# Reading a nanobody's interface with a colicin E5-related ribonuclease

The surface this nanobody covers is made of several strands, their neighboring loops and the C-terminal stretch of a bacterial colicin E5-related ribonuclease. The structures and binding effects described here may be plausible, but all are computed and none is measured.

Target sequence: MGGVTKRVTTQFEKKIEKQMGKRGWDKDSVNSTIESPHKTVSTRDTRWNSDGTRRDEPATAYIREDGHYVVRNDNDGTIVQISNLNKADWRSPFE

Starting nanobody: DVQLVESGGGLVQPGGSLRLSCAASESTSSDYSIAWYRQGPGEQRELVAVILDEEFLAYADSVKGRFTISRDNAKNMVYLLMSNLRPEDTAVYYCNRGSKNPWGQGTQVTVSS

This is the structural model for those sequences.
Amino acid sequence: MGGVTKRVTTQFEKKIEKQMGKRGWDKDSVNSTIESPHKTVSTRDTRWNSDGTRRDEPATAYIREDGHYVVRNDNDGTIVQISNLNKADWRSPFE
Amino acid sequence: DVQLVESGGGLVQPGGSLRLSCAASESTSSDYSIAWYRQGPGEQRELVAVILDEEFLAYADSVKGRFTISRDNAKNMVYLLMSNLRPEDTAVYYCNRGSKNPWGQGTQVTVSS
């Protein structure tokens, strides 16, 4: 049995790294969601670049059974958004 | 509850364009996800477009490349720009937000010759 050589360099966009605890996520729960999602939805990463231009890159929303999600940019694997697990009246757009 | 009022629907010919508006009665500052849905005659309501947390957009496959969702937080408005409209886009269109909230009355879009 060879070891699993996986590029599991879970990169977190700087804003997301600061927000994780406030939004109820940690690295283990993010990784679990990406590895075993209830479903996935293709999305577009339209974040603003520092030069004022806007991205248009492929990304994936990894969605839990409760509708909470993690968004990963498909090009570089960076975690670029997380939903807020601590929002009591939250409604998922994905049901 | 935040009141969400849809407007901008109407009768349009195939190939035409419309811009729908979703006016919120107050800021949704704690709620960054907002979406458009539609319900055609005899059909279930389906997701059309969503903004996830201001910066991430998803669209139903049937509208990709034709519809654009956008948001103006200063005006508490969300828009759905619909281009190259087809008869199958005929539906009542609704917006809703990332917090539990009642559905509005919607706005009718009819695409017909």
């Amino acid at each position: 049995m060879g070891g699993v050589t996986k590029r599991v360099t879970t990169q977190f966009e700087k804003k997301i790294e600061k927000q994780m605890g406030k939004r109820g996520w940690d690295k283990d729960s993010v990784n679990s969601t990406i590895e075993s999602p209830h479903k996935t939805v293709s999305t577009r990463d339209t974040r603003w670049n520092s030069d004022g231009t806007r991205r248009d890159e492929p990304a994936t929303a990894y969605i839990r059974e409760d509708g909470h999600y993690v968004v990963r940019n498909d090009n570089d694997g960076t975690i670029v958004q997380i939903s807020n697990l601590n929002k009591a009246d939250w409604r998922s757009p994905f049901e | 509850d935040v009141q969400l009022v849809e407007s901008g629907g109407g009768l349009v010919q195939p190939g035409g364009s419309l811009r729908l508006s979703c006016a919120a009665s107050e800021s949704t500052s704690s709620d960054y996800s907002i979406a458009w849905y539609r319900q055609g005659p005899g059909e279930q309501r389906e997701l059309v477009a969503v903004i996830l947390d201001e910066e991430f957009l998803a669209y139903a496959d049937s509208v990709k490349g034709r519809f654009t969702i956008s948001r103006d937080n200063a005006k508490n408005m969300v828009y759905l720009l619909m281009s190259n409209l087809r008869p199958e886009d005929t539906a009542v269109y609704y917006c809703n937000r990332g917090s539990k909230n009642p559905w509005g009355q919607g706005t009718q879009v009819t695409v017909s010759s």

Numbering runs sequentially along each chain, with no antibody scheme. Every mutation is in the binder, and each variant is built on, and compared with, the best design so far.

## The binding loops and the target's C-terminal stretch

How does L52→F + S99→G change binding? It is predicted to erode it. The binder's L52, in CDR2, rests against the target's Y69 and F94, while S99, in CDR3, hydrogen-bonds to the target's K87. Phenylalanine adds bulk and glycine removes the hydroxyl. Either could matter, but the variant has no reliable modelled pose to tell us which.

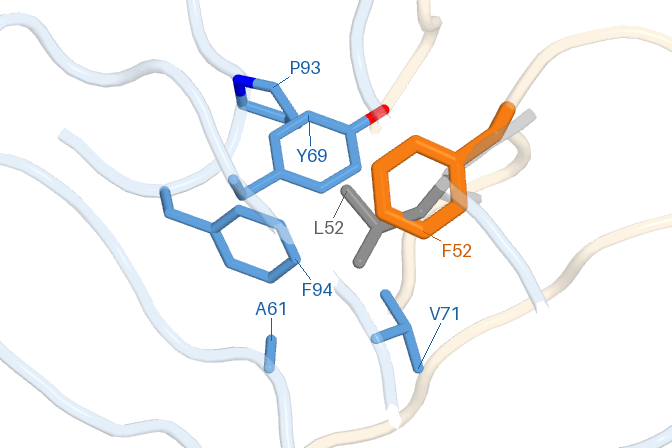
L52→F is shown with the old side chain in gray, the new one in orange, and target residues including Y69 and F94 in blue. In every panel, a dashed line is a polar contact in that particular model; the discussion ignores those that don't recur across predictions.

Does binding shift with S30→E + N101→H? The prediction shifts sharply downward. The binder's S30, in CDR1, has no lasting contact with the target, whereas N101, in CDR3, makes a backbone hydrogen bond with the target's R91. The variant cannot be placed with confidence, so the added charge and the new ring remain equally possible causes.

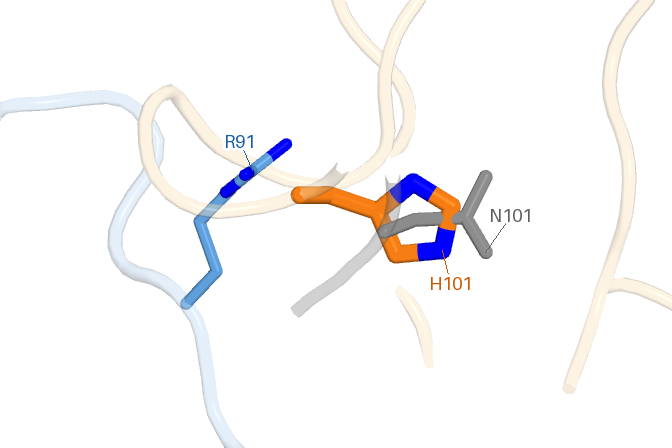
N101→H is laid onto the earlier pose beside the target's R91.

Is binding better after S99→K + K100→Y? No, it is predicted to be far worse. In the starting binder, S99 bonds to the target's K87, and K100 pairs its backbone with the target's D89. A lysine at 99 might repel K87, and tyrosine at 100 removes a positive charge near D89, but no trustworthy pose confirms either idea.

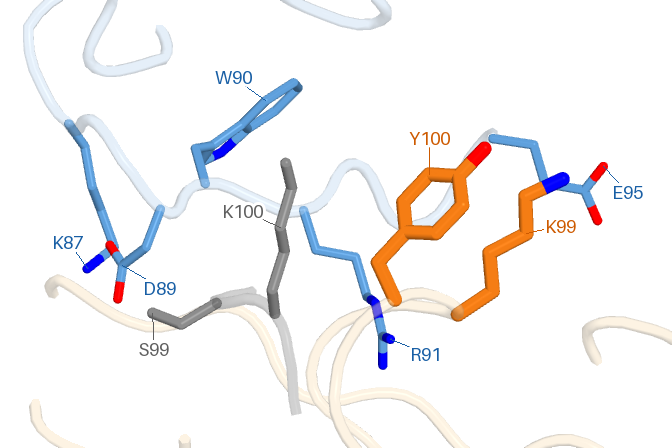
S99→K + K100→Y is laid onto the earlier pose near the target's K87, D89, R91 and E95.

Does N101→E make this a weaker binder? Yes, weaker in the prediction. One might expect glutamate to suit the target's R91, with which the binder's N101 shares a backbone hydrogen bond. Yet the pose becomes uncertain, and the contacts do not explain the loss.

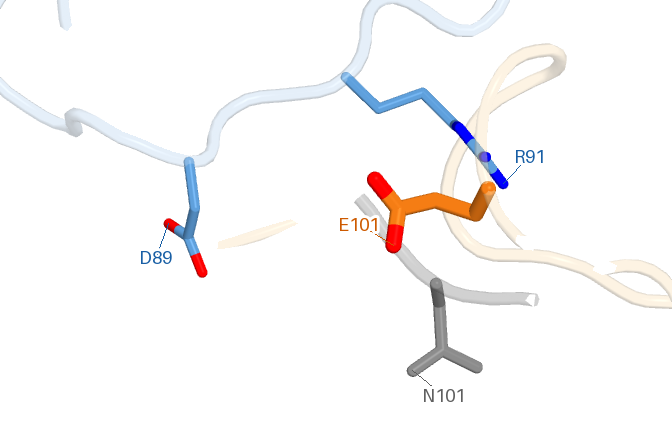
N101→E is laid onto the earlier pose near the target's D89 and R91.

## CDR2 and the target's strands

What does F56→N + S99→P do to binding? It erodes predicted binding severely. The binder's F56, in CDR2, lies against the target's D45, R47, V71, V80 and Q81. A small, polar asparagine probably covers that patch poorly, but proline also removes the serine that bonds to the target's K87. With no dependable pose, the effects cannot be separated.

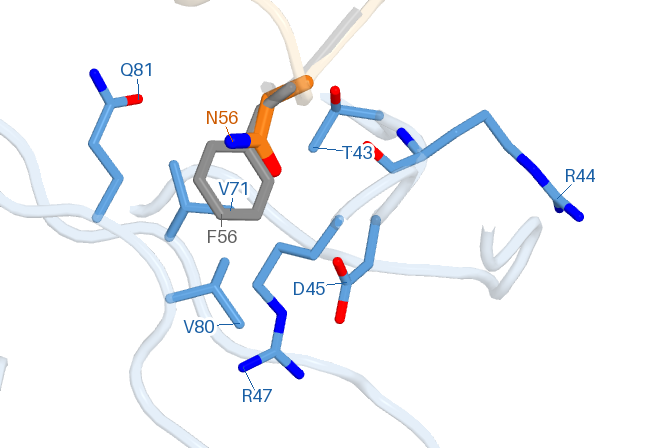
F56→N is shown among the target's D45, R47, V71, V80 and Q81.

Which way, if at all, does binding move with Y32→K + V50→F? Steeply downward, by prediction. The binder's Y32, in CDR1, only grazes the target's R23, and V50, in CDR2, sits against the target's P93. Lysine may bring like charges together, and phenylalanine may crowd a valine-sized space. Both are guesses, since the variant settles into no clear pose.

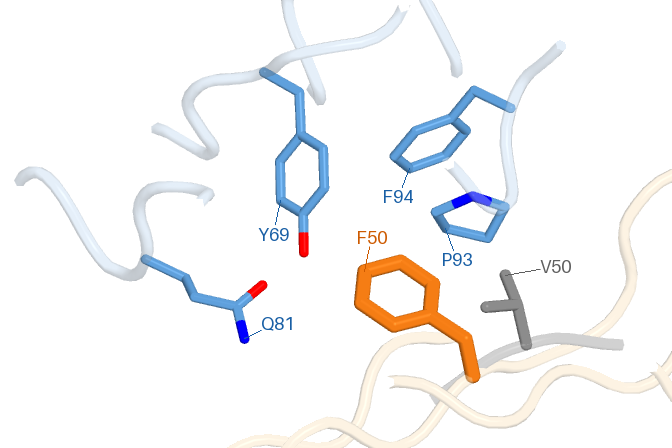
V50→F is shown near the target's Y69, Q81, P93 and F94.

Is binding any better after L57→P? Yes, it is predicted to be far better. Proline keeps this CDR2 position's backbone hydrogen bonds with the target's T43 and R44, and rests on R44 where leucine rested on T46. Nearby, the binder's F56 gains a backbone hydrogen bond with T43, and its E55 packs against T46 and bonds to the backbone of the target's W48. E55 gives up its salt bridge to the target's K15, and the binder's A58 loosens from T43.

Proline restricts the backbone, so it plausibly holds CDR2 in a shape that fits the target's strand. L57→P is carried forward.

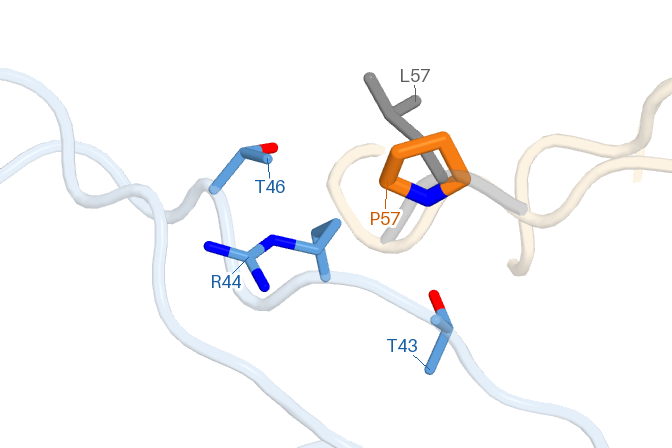
L57→P is shown beside the target's T43, R44 and T46.

Is the binder weaker with F56→I? Yes, much weaker in the model. Of the target patch that phenylalanine covers, isoleucine packs only against Q81, and the backbone bond with T43 disappears. The pose shifts, and the binder's D31 loses the target's R23 and N84, although new salt bridges form elsewhere. Being hydrophobic is apparently not enough here: the patch seems to need the reach and flat face of a ring.

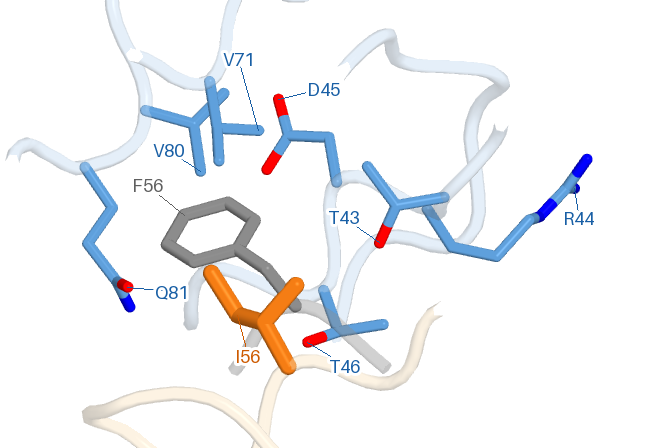
F56→I is shown with the target's T43, D45, V71, V80 and Q81.

How does L52→R affect binding? It cuts predicted binding heavily. The binder's leucine lies against the target's aromatic Y69 and F94, and the arginine variant has no convincing pose. A long, charged side chain is probably hard to accommodate in this largely nonpolar spot.

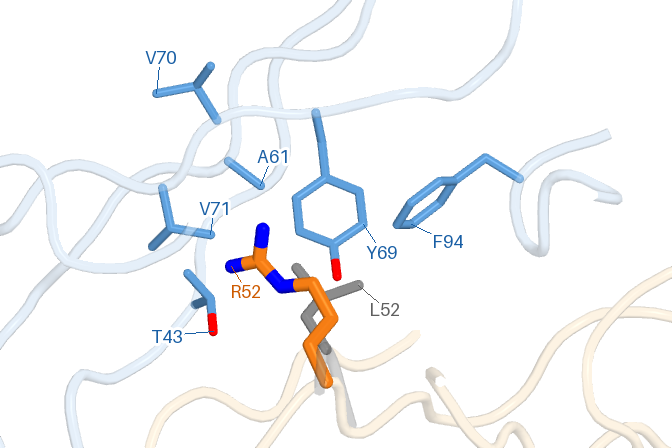
L52→R is laid onto the earlier pose near the target's Y69, V71 and F94.

Does binding shift with F56→I + N101→S? It is predicted to drop a long way. The binder's S101 hydrogen-bonds to the target's R91, which N101 only brushes in the best design so far. But I56 scarcely reaches the target, and neighboring E55 loses its hold on the target's T46. Since F56→I alone does similar damage, the missing ring is the likely cause.

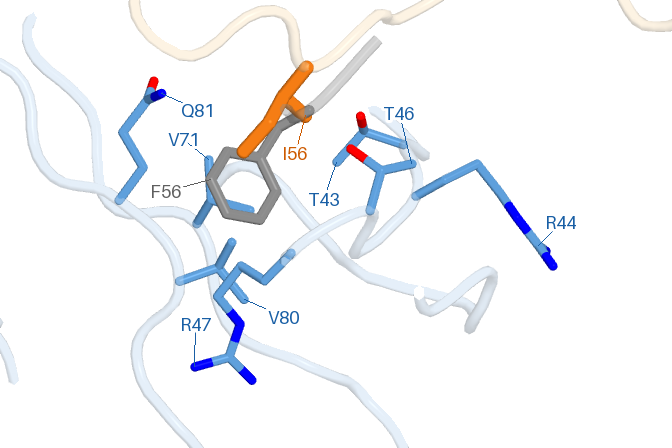
F56→I is shown near the target's T43, T46, V80 and Q81.

Is binding better with F56→I + A58→I? No, the prediction is far worse. In CDR2, the binder's I58 packs against the target's T43 and F94, a fuller contact than alanine makes. However, I56 keeps only the target's V80, the binder's L52 leaves F94, and E55 loses its backbone pairing with the target's T46. Extra bulk at 58 does not appear to replace the ring at 56.

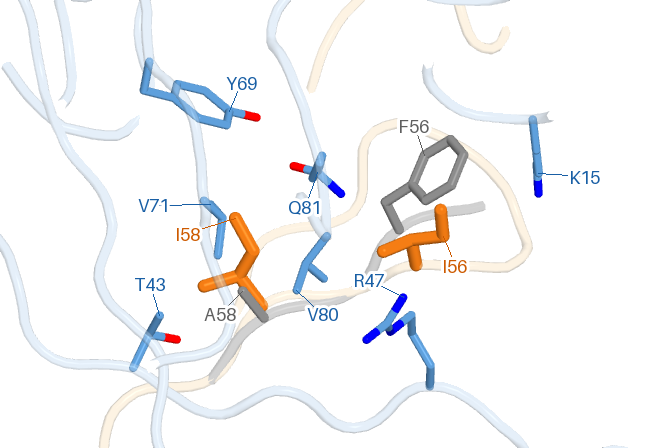
F56→I + A58→I is shown near the target's T43, V80 and Q81, with the old binder laid onto the new pose.

## CDR1, CDR2 and the target's loops

Does Y32→D + E55→D weaken the binder? Yes, it is predicted to. The binder's Y32 now lies against the target's K87 and D89 and hydrogen-bonds to D89, while D32 hardly meets K87. The binder's E55 engages the target's T46, R47 and W48, but D55 only skims T46 and R54. Aspartate keeps the charge at 55 and may simply be too short, though both positions lose contacts and neither is tested alone.

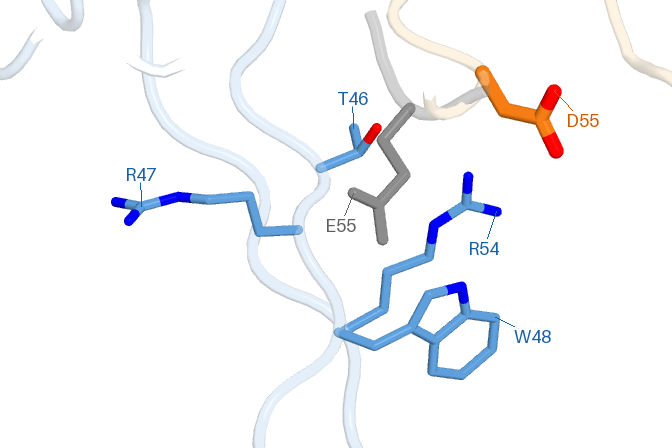
E55→D is shown beside the target's T46, R47, W48 and R54.

What happens to binding with F56→I + S99→P? Predicted binding falls sharply. The binder's P99 trades serine's backbone hydrogen bond with the target's R91 for packing on P93 and E95. Meanwhile, I56 holds only the target's V80 and Q81, the pose moves, and the binder's E55 loses its backbone pairing with T46. F56→I could account for all of the drop, so this says little about proline.

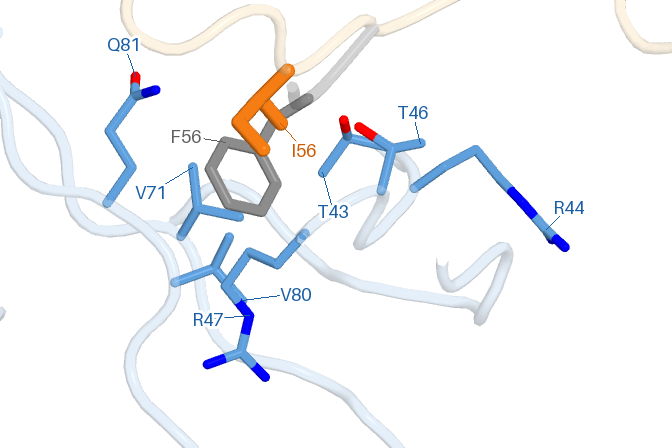
F56→I is shown among the target's T43, R47, V71, V80 and Q81.

Does L52→Y + P57→L move binding either way? Far downward, in the prediction, leaving no credible pose. Restoring the binder's leucine at 57 undoes an earlier large gain, which may be explanation enough. Tyrosine at 52 could also crowd the target's Y69 and F94, but its own effect is unknown.

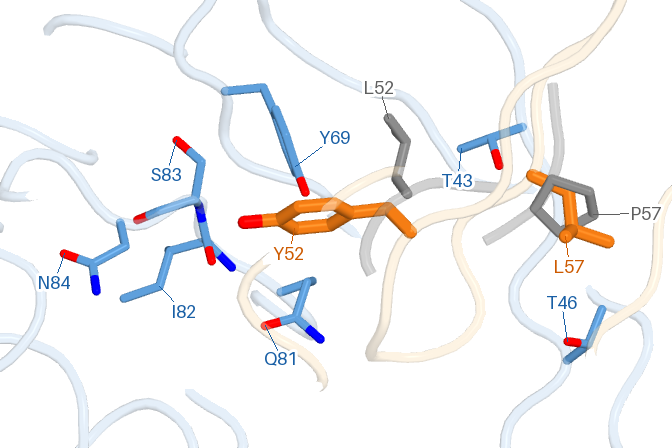
L52→Y + P57→L is laid onto the earlier pose near the target's T43, T46, Y69 and Q81.

Is binding better after Y32→D + K100→R? Yes, it is predicted to be better. The binder's D32 exchanges tyrosine's contacts for a salt bridge with the target's K87. At 100, a backbone pairing with the target's D89 gives way to a salt bridge from arginine to the target's E95. The binder's S29 also bonds to K87, while its D31 loses the target's R23.

Matching this loop's charges plausibly helps, though neither mutation can claim the gain alone. The result also hints that E55→D is the costly partner in the earlier Y32→D variant. Both new mutations are carried forward.

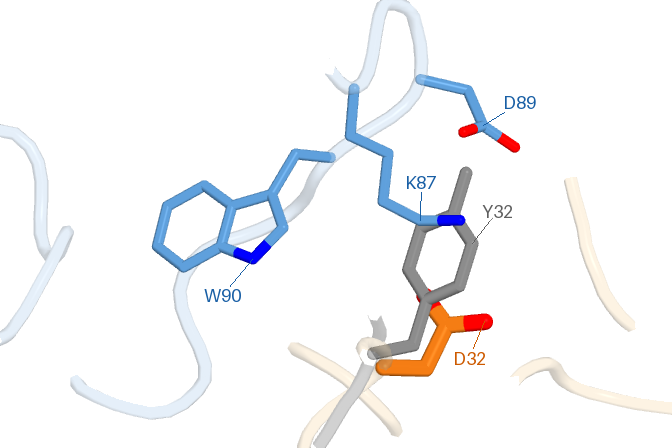
Y32→D is shown beside the target's K87, D89 and W90.

## The edges of the interface

Is this a weaker binder after I34→L + A58→I? Not weaker, just about equivalent in the prediction. The binder's position 34, in CDR1, makes no stable target contact with either side chain. Its I58 packs on the target's V41 and F94 where alanine touches T43, but its D53 loses bonds to the target's R23 and Y69. Gains and losses may cancel, and the best design so far is unchanged.

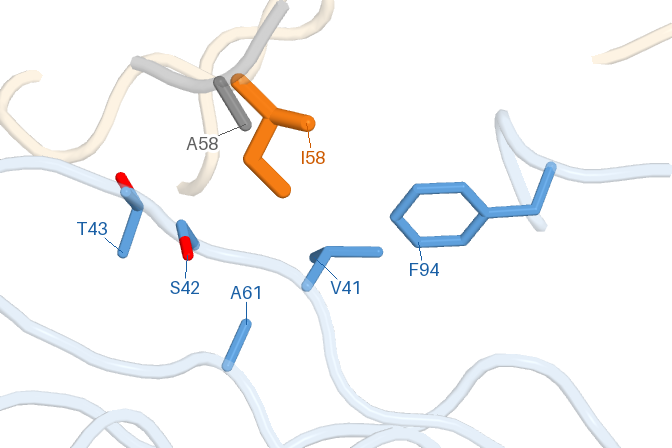
A58→I is shown near the target's V41, T43 and F94.

How does S99→P + N101→D change binding? It boosts predicted binding. The binder's P99 rests against the target's E95, replacing serine's hydrogen bond to that residue's backbone, and R100 now packs there too. The binder's D101 forms a salt bridge with the target's R91, which asparagine only grazes, while its D1 gives up a bridge to the same arginine.

Proline may steady CDR3 while aspartate supplies the matching charge, but their shares are unknown. N101→E fares worse in the starting design, so side-chain length or the surrounding loop may matter as well as charge. Both mutations are kept.

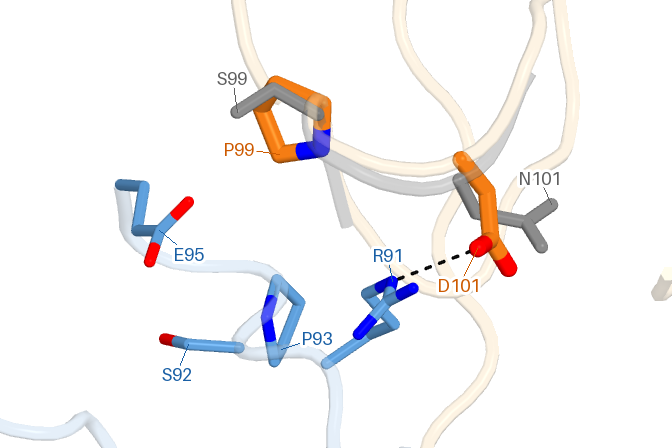
S99→P + N101→D is shown with the target's R91, S92, P93 and E95.

## The whole interface

The best design overall carries Y32→D + L57→P + S99→P + K100→R + N101→D. It is predicted to bind far better than the starting nanobody, and its interface is modelled with confidence.

Final nanobody: DVQLVESGGGLVQPGGSLRLSCAASESTSSDDSIAWYRQGPGEQRELVAVILDEEFPAYADSVKGRFTISRDNAKNMVYLLMSNLRPEDTAVYYCNRGPRDPWGQGTQVTVSS

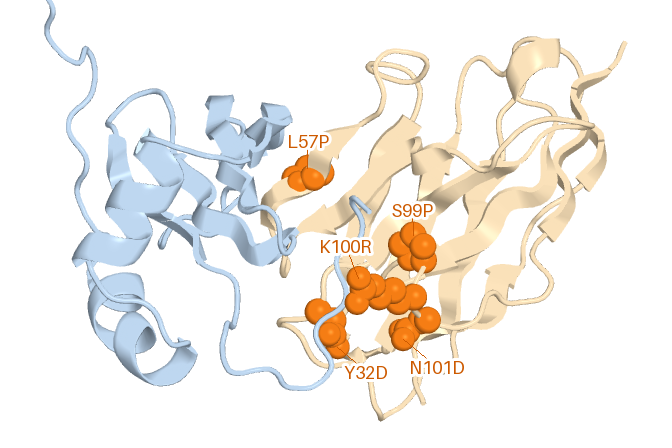
The final complex shows the target in pale blue, the binder in pale orange, and the side chains that differ from the start as orange spheres.

Along the target's strands, the predictions favor a firmly shaped CDR2. Proline at binder position 57, against the target's T43 and R44, gives the only gain traced to a single mutation. Beside it, they favor phenylalanine at 56 to cover the target's V71, V80 and Q81, and probably glutamate at 55 for T46 and R47. Moderately sized nonpolar side chains, the binder's V50 and L52, suit the target's P93, F94 and Y69.

Along the C-terminal loop, the predictions favor complementary charges: the binder's D32 for the target's K87, R100 for E95 and D101 for R91, with P99 resting on E95. These mutations arrive in pairs, so their individual worth is less certain.

The clearest things to avoid, by these predictions, are losing the ring at binder position 56 and placing arginine at 52. Aromatic residues at 50 or 52 and aspartate at 55 are also suspect, though they appear only alongside other mutations. Glutamate at 101 fares worse despite its fitting charge, so the predictions favor an opposite charge only where the model shows it meeting its partner.